# Reading an Interface: Nanobody Variants Against a Bacterial Archease

The target is an archease domain-containing protein from Bacteria; archeases are best known as helper proteins of the RNA ligase RtcB. The sequence may be one domain of a longer protein.

Target sequence: MERYRILPHTADGKFQAFGRTLEEAFGNAALAMASLMWDWEKVGRRVRHFIHVKAIDREQLLVKFLSEIIFLFGTKSFLLGRVEGLRIRPEFSGLSLEALLEGEVLSDAHELHGDVKAVTYHDLKIEACDGFTVQVVVDM

The binder is a nanobody, a single antibody domain that contacts its target mainly through three loops, CDR1, CDR2 and CDR3. Residues are numbered sequentially along each chain as shown.

Starting binder sequence: EVQLQASGGGLVQAGGSLRLSCAASRSISRPYYRGWYRQAPGKQRELVASIFFNGLTNYPDSVKGRFAISRDNAENTVYLQMNSLKPEDTAVYYCNTRDFGGNSFWGQGTQVTVSS

Predicted starting complex, target first:
């Protein structure tokens, strides 16, 4: 099953990510974003970060989730390799997401090939049609 | 075409100091990594200092506490301060810069020779 697809874009990064559930699509979106910056398949599972985010709707939740990964890269030199146990739950006035992020600390052995500066709401799309598709544009 | 130029090598007595410089021929857009490497005759090239975009540095135990990597505010030049030099530090020293575009640039080496 296809996890994600990088789409053509003139100056920014754009991708669609897919899943049978919303949780799976969100996890694959994180891997799609990571693939713009490093080869996540070569990243080991040496460090872990548990994350918890809250949002008013699915769109904001996706942006906050992906932004947390950018924040961890910038502040802790964290390279995402895998997303585990991602759960999205209703809240009184919105949604919450929990996930375990696994990866490595950036070292001289790693090669980077992109720099995602920010996650945007531009052309952001979450569709349920025979599974879930999320579409994201990031500033690069 | 970006060219790196390493300089500052020379002959120095054991216990002395040298400061190496590595300058880019033109500005490198968005560097994330700068490294100094050395290679002695008959040996493999080894890392001696590195600095990342967020200021994090790394050193192998063989030089830790004696060598210090630094960079200028514009990040066009990177330095290696080498103190308490030993004969085993004798090598050709090379600089490497990597950018977020996926490019890796190497400098010409500069010879460091530490006597007695």

Every structure here, and every gain, loss or tie, is a computer estimate and not a laboratory measurement.

The modelled site on the target combines a short helical stretch (Phe73, Gly74, Thr75), Ser77, two strand residues (Val105, Lys117) and a long loop region from Leu106 to Asp115. It offers greasy patches at Phe73, Leu106 and Leu112, acidic groups at Asp108 and Asp115, and exposed backbone that can form hydrogen bonds.

In the starting design, binder Arg30 forms a salt bridge with target Asp115, although target Lys117, also positive, lies close by. Binder Tyr32 rests on target Leu112 and hydrogen-bonds to its backbone. Binder Tyr33 and Leu47 lie against target Asp108, while binder Phe52 and Phe53 cover Leu106, Ser107 and Phe73. Binder Asn54 hydrogen-bonds to Ser77, and binder Arg98 reaches the backbone of Asp108 and His110. Binder Phe100 sits among Phe73, Leu112, Gly114 and Asp115, and its own backbone bonds with that of Gly114.

Each variant below carries one change and is compared with the working design, meaning the best design so far.

**The variants**

1. Leu56Arg, in CDR2. Introducing Leu56Arg into the binder is predicted to increase its affinity for the target. Leu56 makes only slight contact with target Ser77. Arg56 hydrogen-bonds to the backbone of target Leu106, and the neighbouring binder Tyr32 now touches Leu106 too. A likely reason is that a long, polar side chain can use exposed backbone that leucine cannot bond with. Leu56Arg is carried forward.

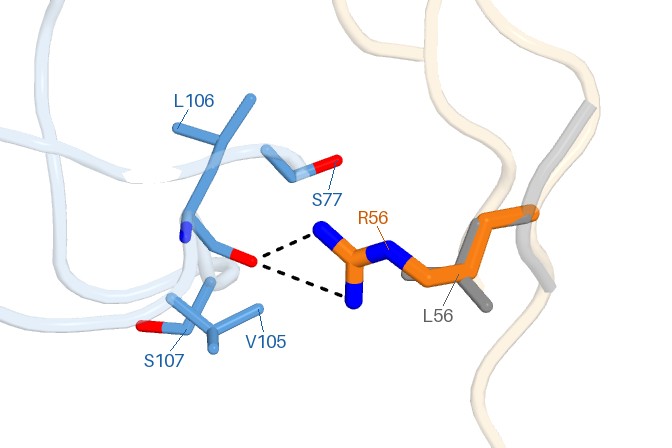
Close-up of Leu56Arg with target residues Ser77, Val105, Leu106 and Ser107; the old side chain is gray, the new one orange and the target blue. Only one of the repeated predictions is pictured each time, with dashes for its possible hydrogen bonds; the discussion ignores those that don't recur across predictions.

2. Tyr32Met, in CDR1. The Tyr32Met variant's predicted affinity probably sinks below that of the working design. Tyr32 lies against target Leu106 and Leu112 and hydrogen-bonds to the backbone of Leu112. Met32 keeps both greasy contacts but loses that bond, since its side chain has no hydroxyl. Binder Arg98 also loses its bond to the backbone of His110. New hydrogen bonds from binder Asn54 and Gly102 do not appear to compensate. The working design keeps Tyr32.

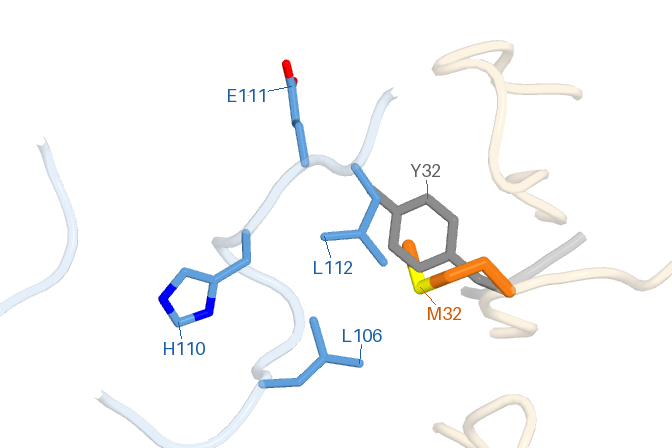
Close-up of Tyr32Met with target residues Leu106, His110, Glu111 and Leu112.

3. Phe100Pro, in CDR3. In the Phe100Pro variant, the bond with the target is predicted to be far weaker than in the working design. Phe100 fills a space beside target Phe73, Leu112 and Asp115, and its backbone bonds with that of Gly114. With Pro100 the model cannot settle on a reliable placement, so no new contacts can be read. Proline is smaller, not aromatic and lacks the backbone N-H of other residues, which plausibly suits this spot poorly. The working design is unchanged.

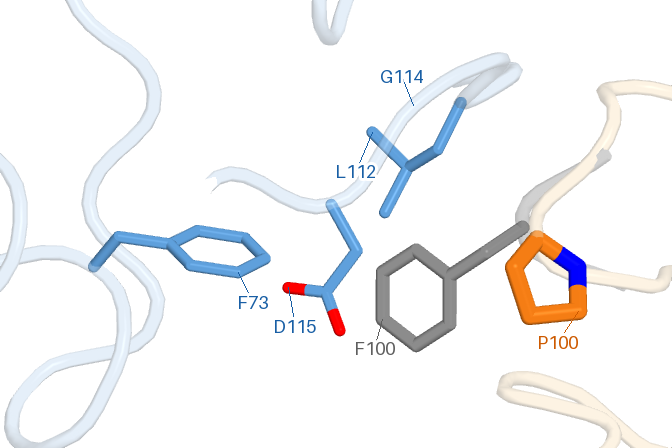
Close-up of Phe100Pro, laid onto the earlier design's pose, with target residues Phe73, Leu112, Gly114 and Asp115.

4. Phe100Val, in CDR3. Phe100Val on the binder: predicted binding is well down vs. the working design. Val100 keeps the backbone-to-backbone hydrogen bond with target Gly114 and still touches Asp115, but the contacts with Phe73 and Leu112 disappear. Valine is greasy yet much smaller than phenylalanine, so the likely loss is the bulk that covered those two residues. The backbone bond alone does not seem to be enough. Phe100 stays.

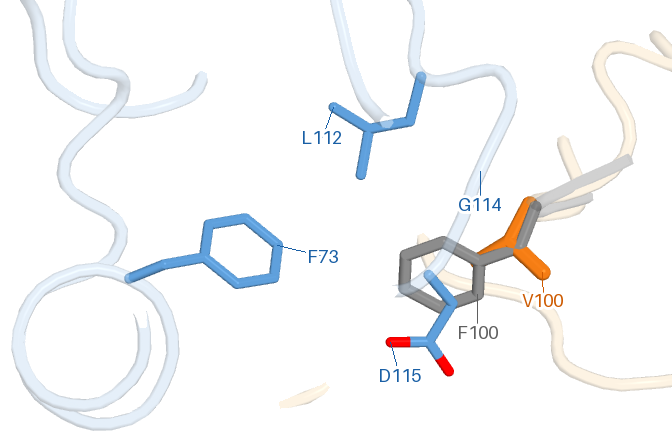
Close-up of Phe100Val with target residues Phe73, Leu112, Gly114 and Asp115.

5. Arg98Lys, in CDR3. Predicted affinity class for Arg98Lys: essentially unaltered. Arg98 hydrogen-bonds to the backbone of target Asp108 and His110, and Lys98 makes the same two bonds. Both side chains are long and positively charged, which probably explains why one can stand in for the other. With no predicted gain, the change is not adopted, and the working design keeps Arg98.

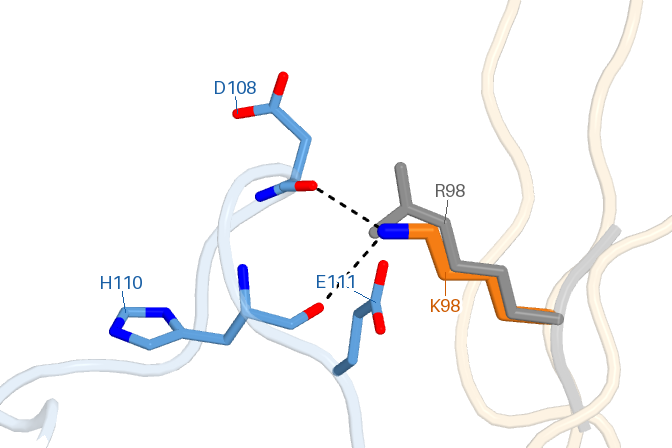
Close-up of Arg98Lys with target residues Asp108, His110 and Glu111.

6. Tyr33Trp, in CDR1. Introducing Tyr33Trp into the binder is predicted to decrease its affinity for the target. Tyr33 lies against target Asp108; Trp33 keeps that contact and adds Ser107. Around it, though, binder Phe52 loses Ser107, Phe53 loses Leu106, and Arg56 loses its bond to the backbone of Leu106. Asn54 gains a bond to the backbone of Gly74. Tryptophan's extra size may disturb the neighbouring CDR2 contacts. Tyr33 stays in the working design.

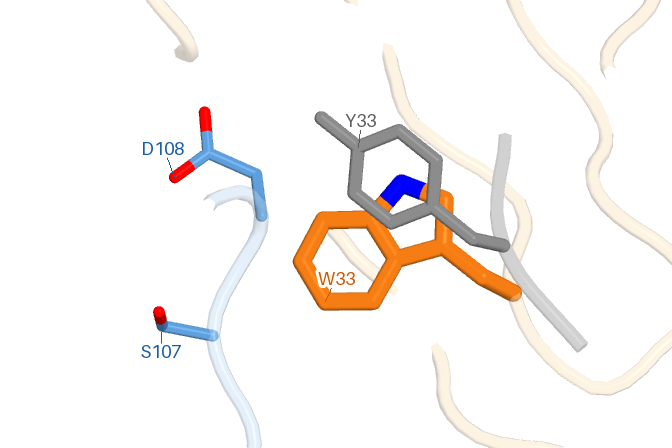
Close-up of Tyr33Trp with target residues Ser107 and Asp108.

7. Arg98Phe, in CDR3. The Arg98Phe variant's predicted affinity probably sinks far below that of the working design. Arg98 supplies hydrogen bonds to the backbone of target Asp108 and His110. Phenylalanine's side chain can form no such bonds and carries no charge, a plausible reason for the loss. The model finds no dependable position for this variant, so its replacement contacts remain unknown. Arg98 is retained.

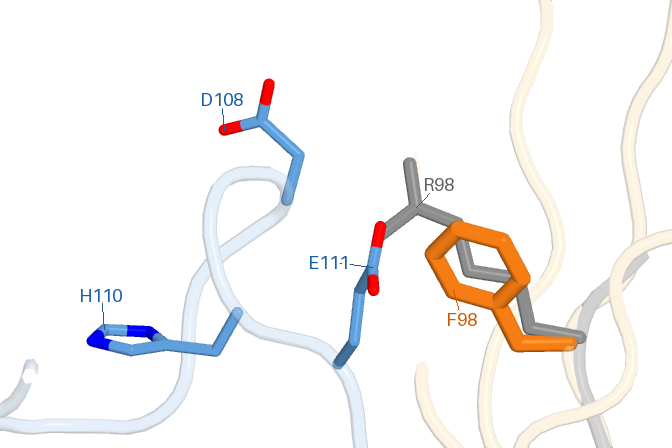
Close-up of Arg98Phe, laid onto the earlier design's pose, with target residues Asp108, His110 and Glu111.

8. Tyr33Phe, in CDR1. In the Tyr33Phe variant, the bond with the target is predicted to be stronger than in the working design. Phe33 holds the same contact with target Asp108 as Tyr33, and binder Asn54 gains a hydrogen bond to the backbone of Gly74. The change removes only a hydroxyl, which had no hydrogen bond to the target in the model. Shedding an unpaired polar group may be what helps. Tyr33Phe joins Leu56Arg in the working design.

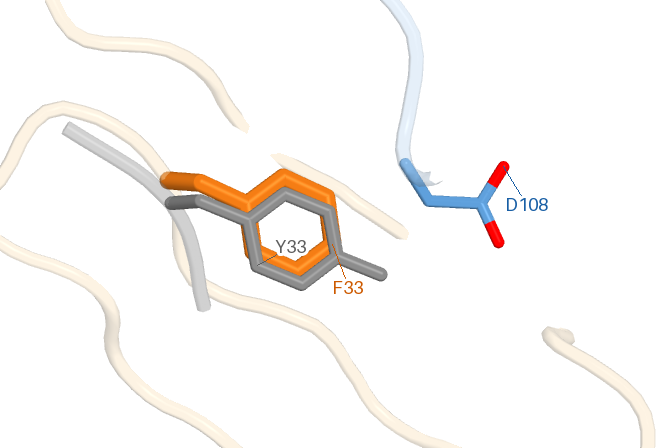
Close-up of Tyr33Phe with target residue Asp108.

9. Gly101Ser, in CDR3. Gly101Ser on the binder: predicted binding is about flat vs. the working design. Gly101 has no lasting contact with the target, and Ser101 only grazes His113. A small side chain that meets so little of the target would be expected to change little. Gly101 is kept.

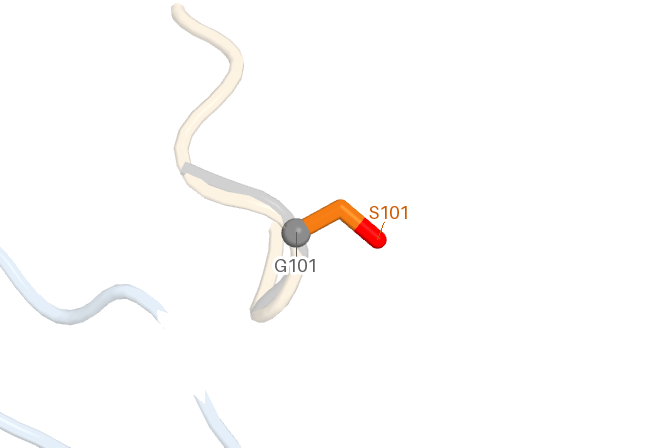
Close-up of Gly101Ser, with no target residue close enough to be drawn.

10. Arg98Trp, in CDR3. Predicted affinity class for Arg98Trp: severely compromised. In the current working design, Arg98 lies against target Asp108 as well as bonding to the backbone of Asp108 and His110. Tryptophan is large and aromatic but has no positive charge, and bulk seems a poor substitute for charge here. The model offers no trustworthy pose, so the new contacts cannot be described. Arg98 remains.

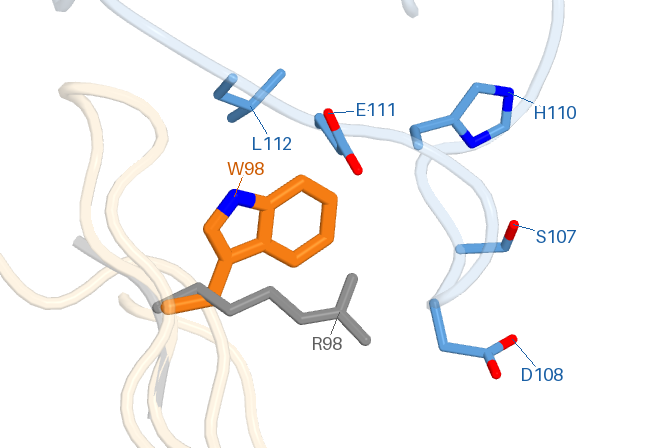
Close-up of Arg98Trp, laid onto the earlier design's pose, with target residues Ser107, Asp108, His110, Glu111 and Leu112.

11. Gly101Asn, in CDR3. Introducing Gly101Asn into the binder is predicted to leave its affinity for the target roughly unchanged. Neither Gly101 nor Asn101 has a steady contact with the target. The polar side chain apparently finds no partner there, in keeping with the flat result. The working design keeps Gly101.

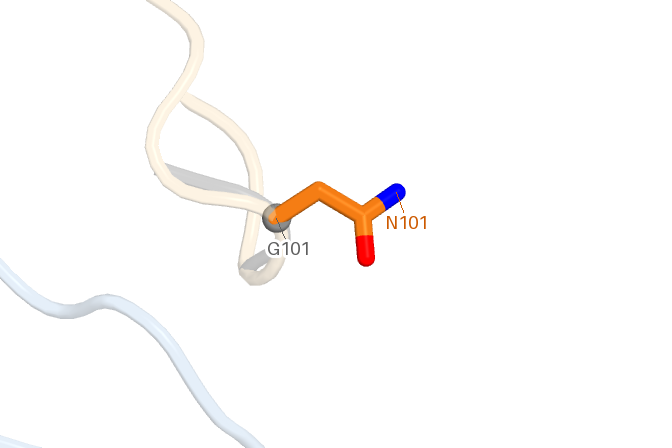
Close-up of Gly101Asn, with no target residue close enough to be drawn.

12. Arg98Gln, in CDR3. The Arg98Gln variant's predicted affinity probably sinks far below that of the working design. Glutamine can form hydrogen bonds, but it is shorter than arginine and uncharged. The contacts of Arg98 with target Asp108 and His110 cannot be confirmed for Gln98, because the modelled pose is unreliable. Lost positive charge is a reasonable explanation, since lysine was tolerated here. Arg98 stays.

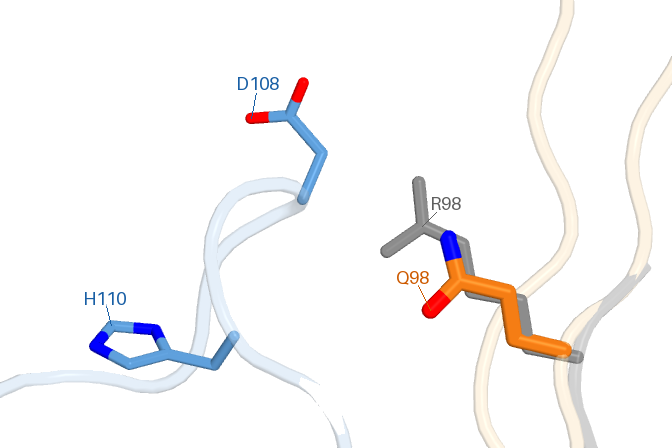
Close-up of Arg98Gln, laid onto the earlier design's pose, with target residues Asp108 and His110.

13. Tyr32Ile, in CDR1. In the Tyr32Ile variant, the bond with the target is predicted to be far weaker than in the working design. Tyr32 combines contact with target Leu106 and Leu112 with a hydrogen bond to the backbone of Leu112. Isoleucine is greasy, but its side chain cannot form that bond and has no aromatic ring. No well-defined pose emerges, so what Ile32 touches is uncertain. Tyr32 is retained.

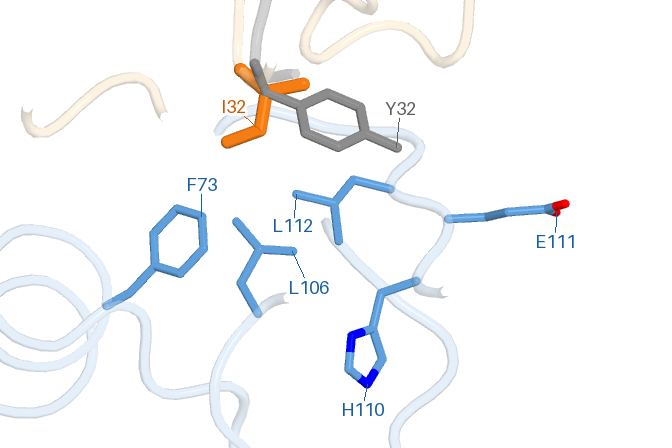
Close-up of Tyr32Ile with target residues Phe73, Leu106, His110, Glu111 and Leu112.

14. Tyr32Gln, in CDR1. Tyr32Gln on the binder: predicted binding is sharply down vs. the working design. Gln32 still touches target Leu112, but it loses Leu106 and the hydrogen bond to the backbone of Leu112. Binder Asn54 also loses its bond to the backbone of Gly74. Glutamine is polar but lacks the greasy ring that suits the two leucines, a likely part of the cost. The working design keeps Tyr32.

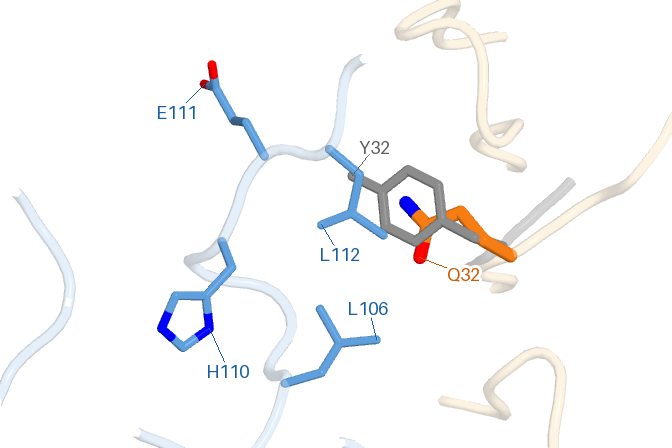
Close-up of Tyr32Gln with target residues Leu106, His110, Glu111 and Leu112.

15. Gly101Tyr, in CDR3. Predicted affinity class for Gly101Tyr: compromised. Like Gly101, Tyr101 has no steady contact with the target, so the contacts do not explain the drop. Gly101 stays, and the working design is unchanged.

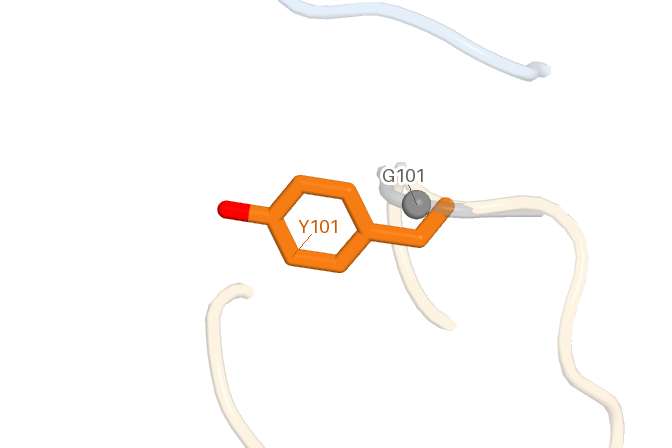
Close-up of Gly101Tyr, with no target residue close enough to be drawn.

The overall best design therefore carries Leu56Arg and Tyr33Phe, and its predicted binding is far better than that of the starting design.

Final binder sequence: EVQLQASGGGLVQAGGSLRLSCAASRSISRPYFRGWYRQAPGKQRELVASIFFNGRTNYPDSVKGRFAISRDNAENTVYLQMNSLKPEDTAVYYCNTRDFGGNSFWGQGTQVTVSS

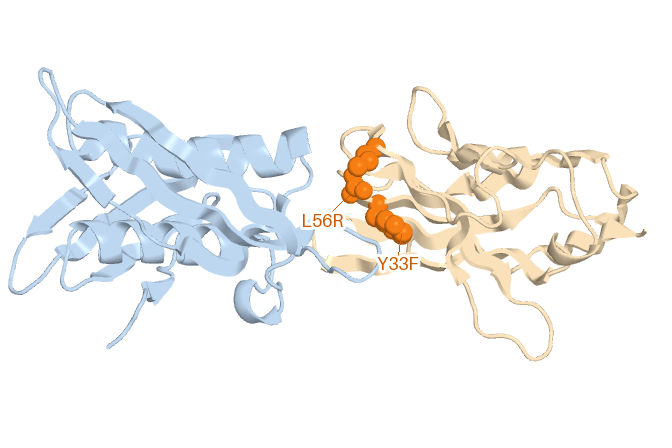
The whole final complex, with the target pale blue, the binder pale orange and the side chains that differ from the start shown as orange spheres.

**What this target wants from a binder**

The predictions favor a binder that pairs greasy, aromatic side chains with well-placed hydrogen bonds. Position 32 favors tyrosine, which covers target Leu106 and Leu112 and also bonds to the backbone of Leu112. Methionine, isoleucine and glutamine each supply only part of that and all fall behind. Position 100 favors phenylalanine, whose bulk sits by Phe73 and Leu112; valine and proline both cost a great deal.

Position 98 favors a long, positively charged side chain near Asp108 and His110. Arginine and lysine are about equal, while phenylalanine, tryptophan and glutamine all lose heavily. Position 33 favors a flat ring of moderate size against Asp108, with phenylalanine ahead of tyrosine and tryptophan behind both. At position 56, arginine is favored over leucine, probably because it reaches the backbone of Leu106; no other side chain was tried.

Position 101 gains nothing from added side chains: serine and asparagine are neutral, and tyrosine is worse for reasons the contacts leave open. Arg30, Leu47, Phe52, Phe53 and Asn54 also contribute modelled contacts, including the salt bridge from Arg30 to Asp115, but they were never varied, so their importance is untested. The predictions advise against shrinking Phe100, removing the charge at 98 or giving up the tyrosine at 32.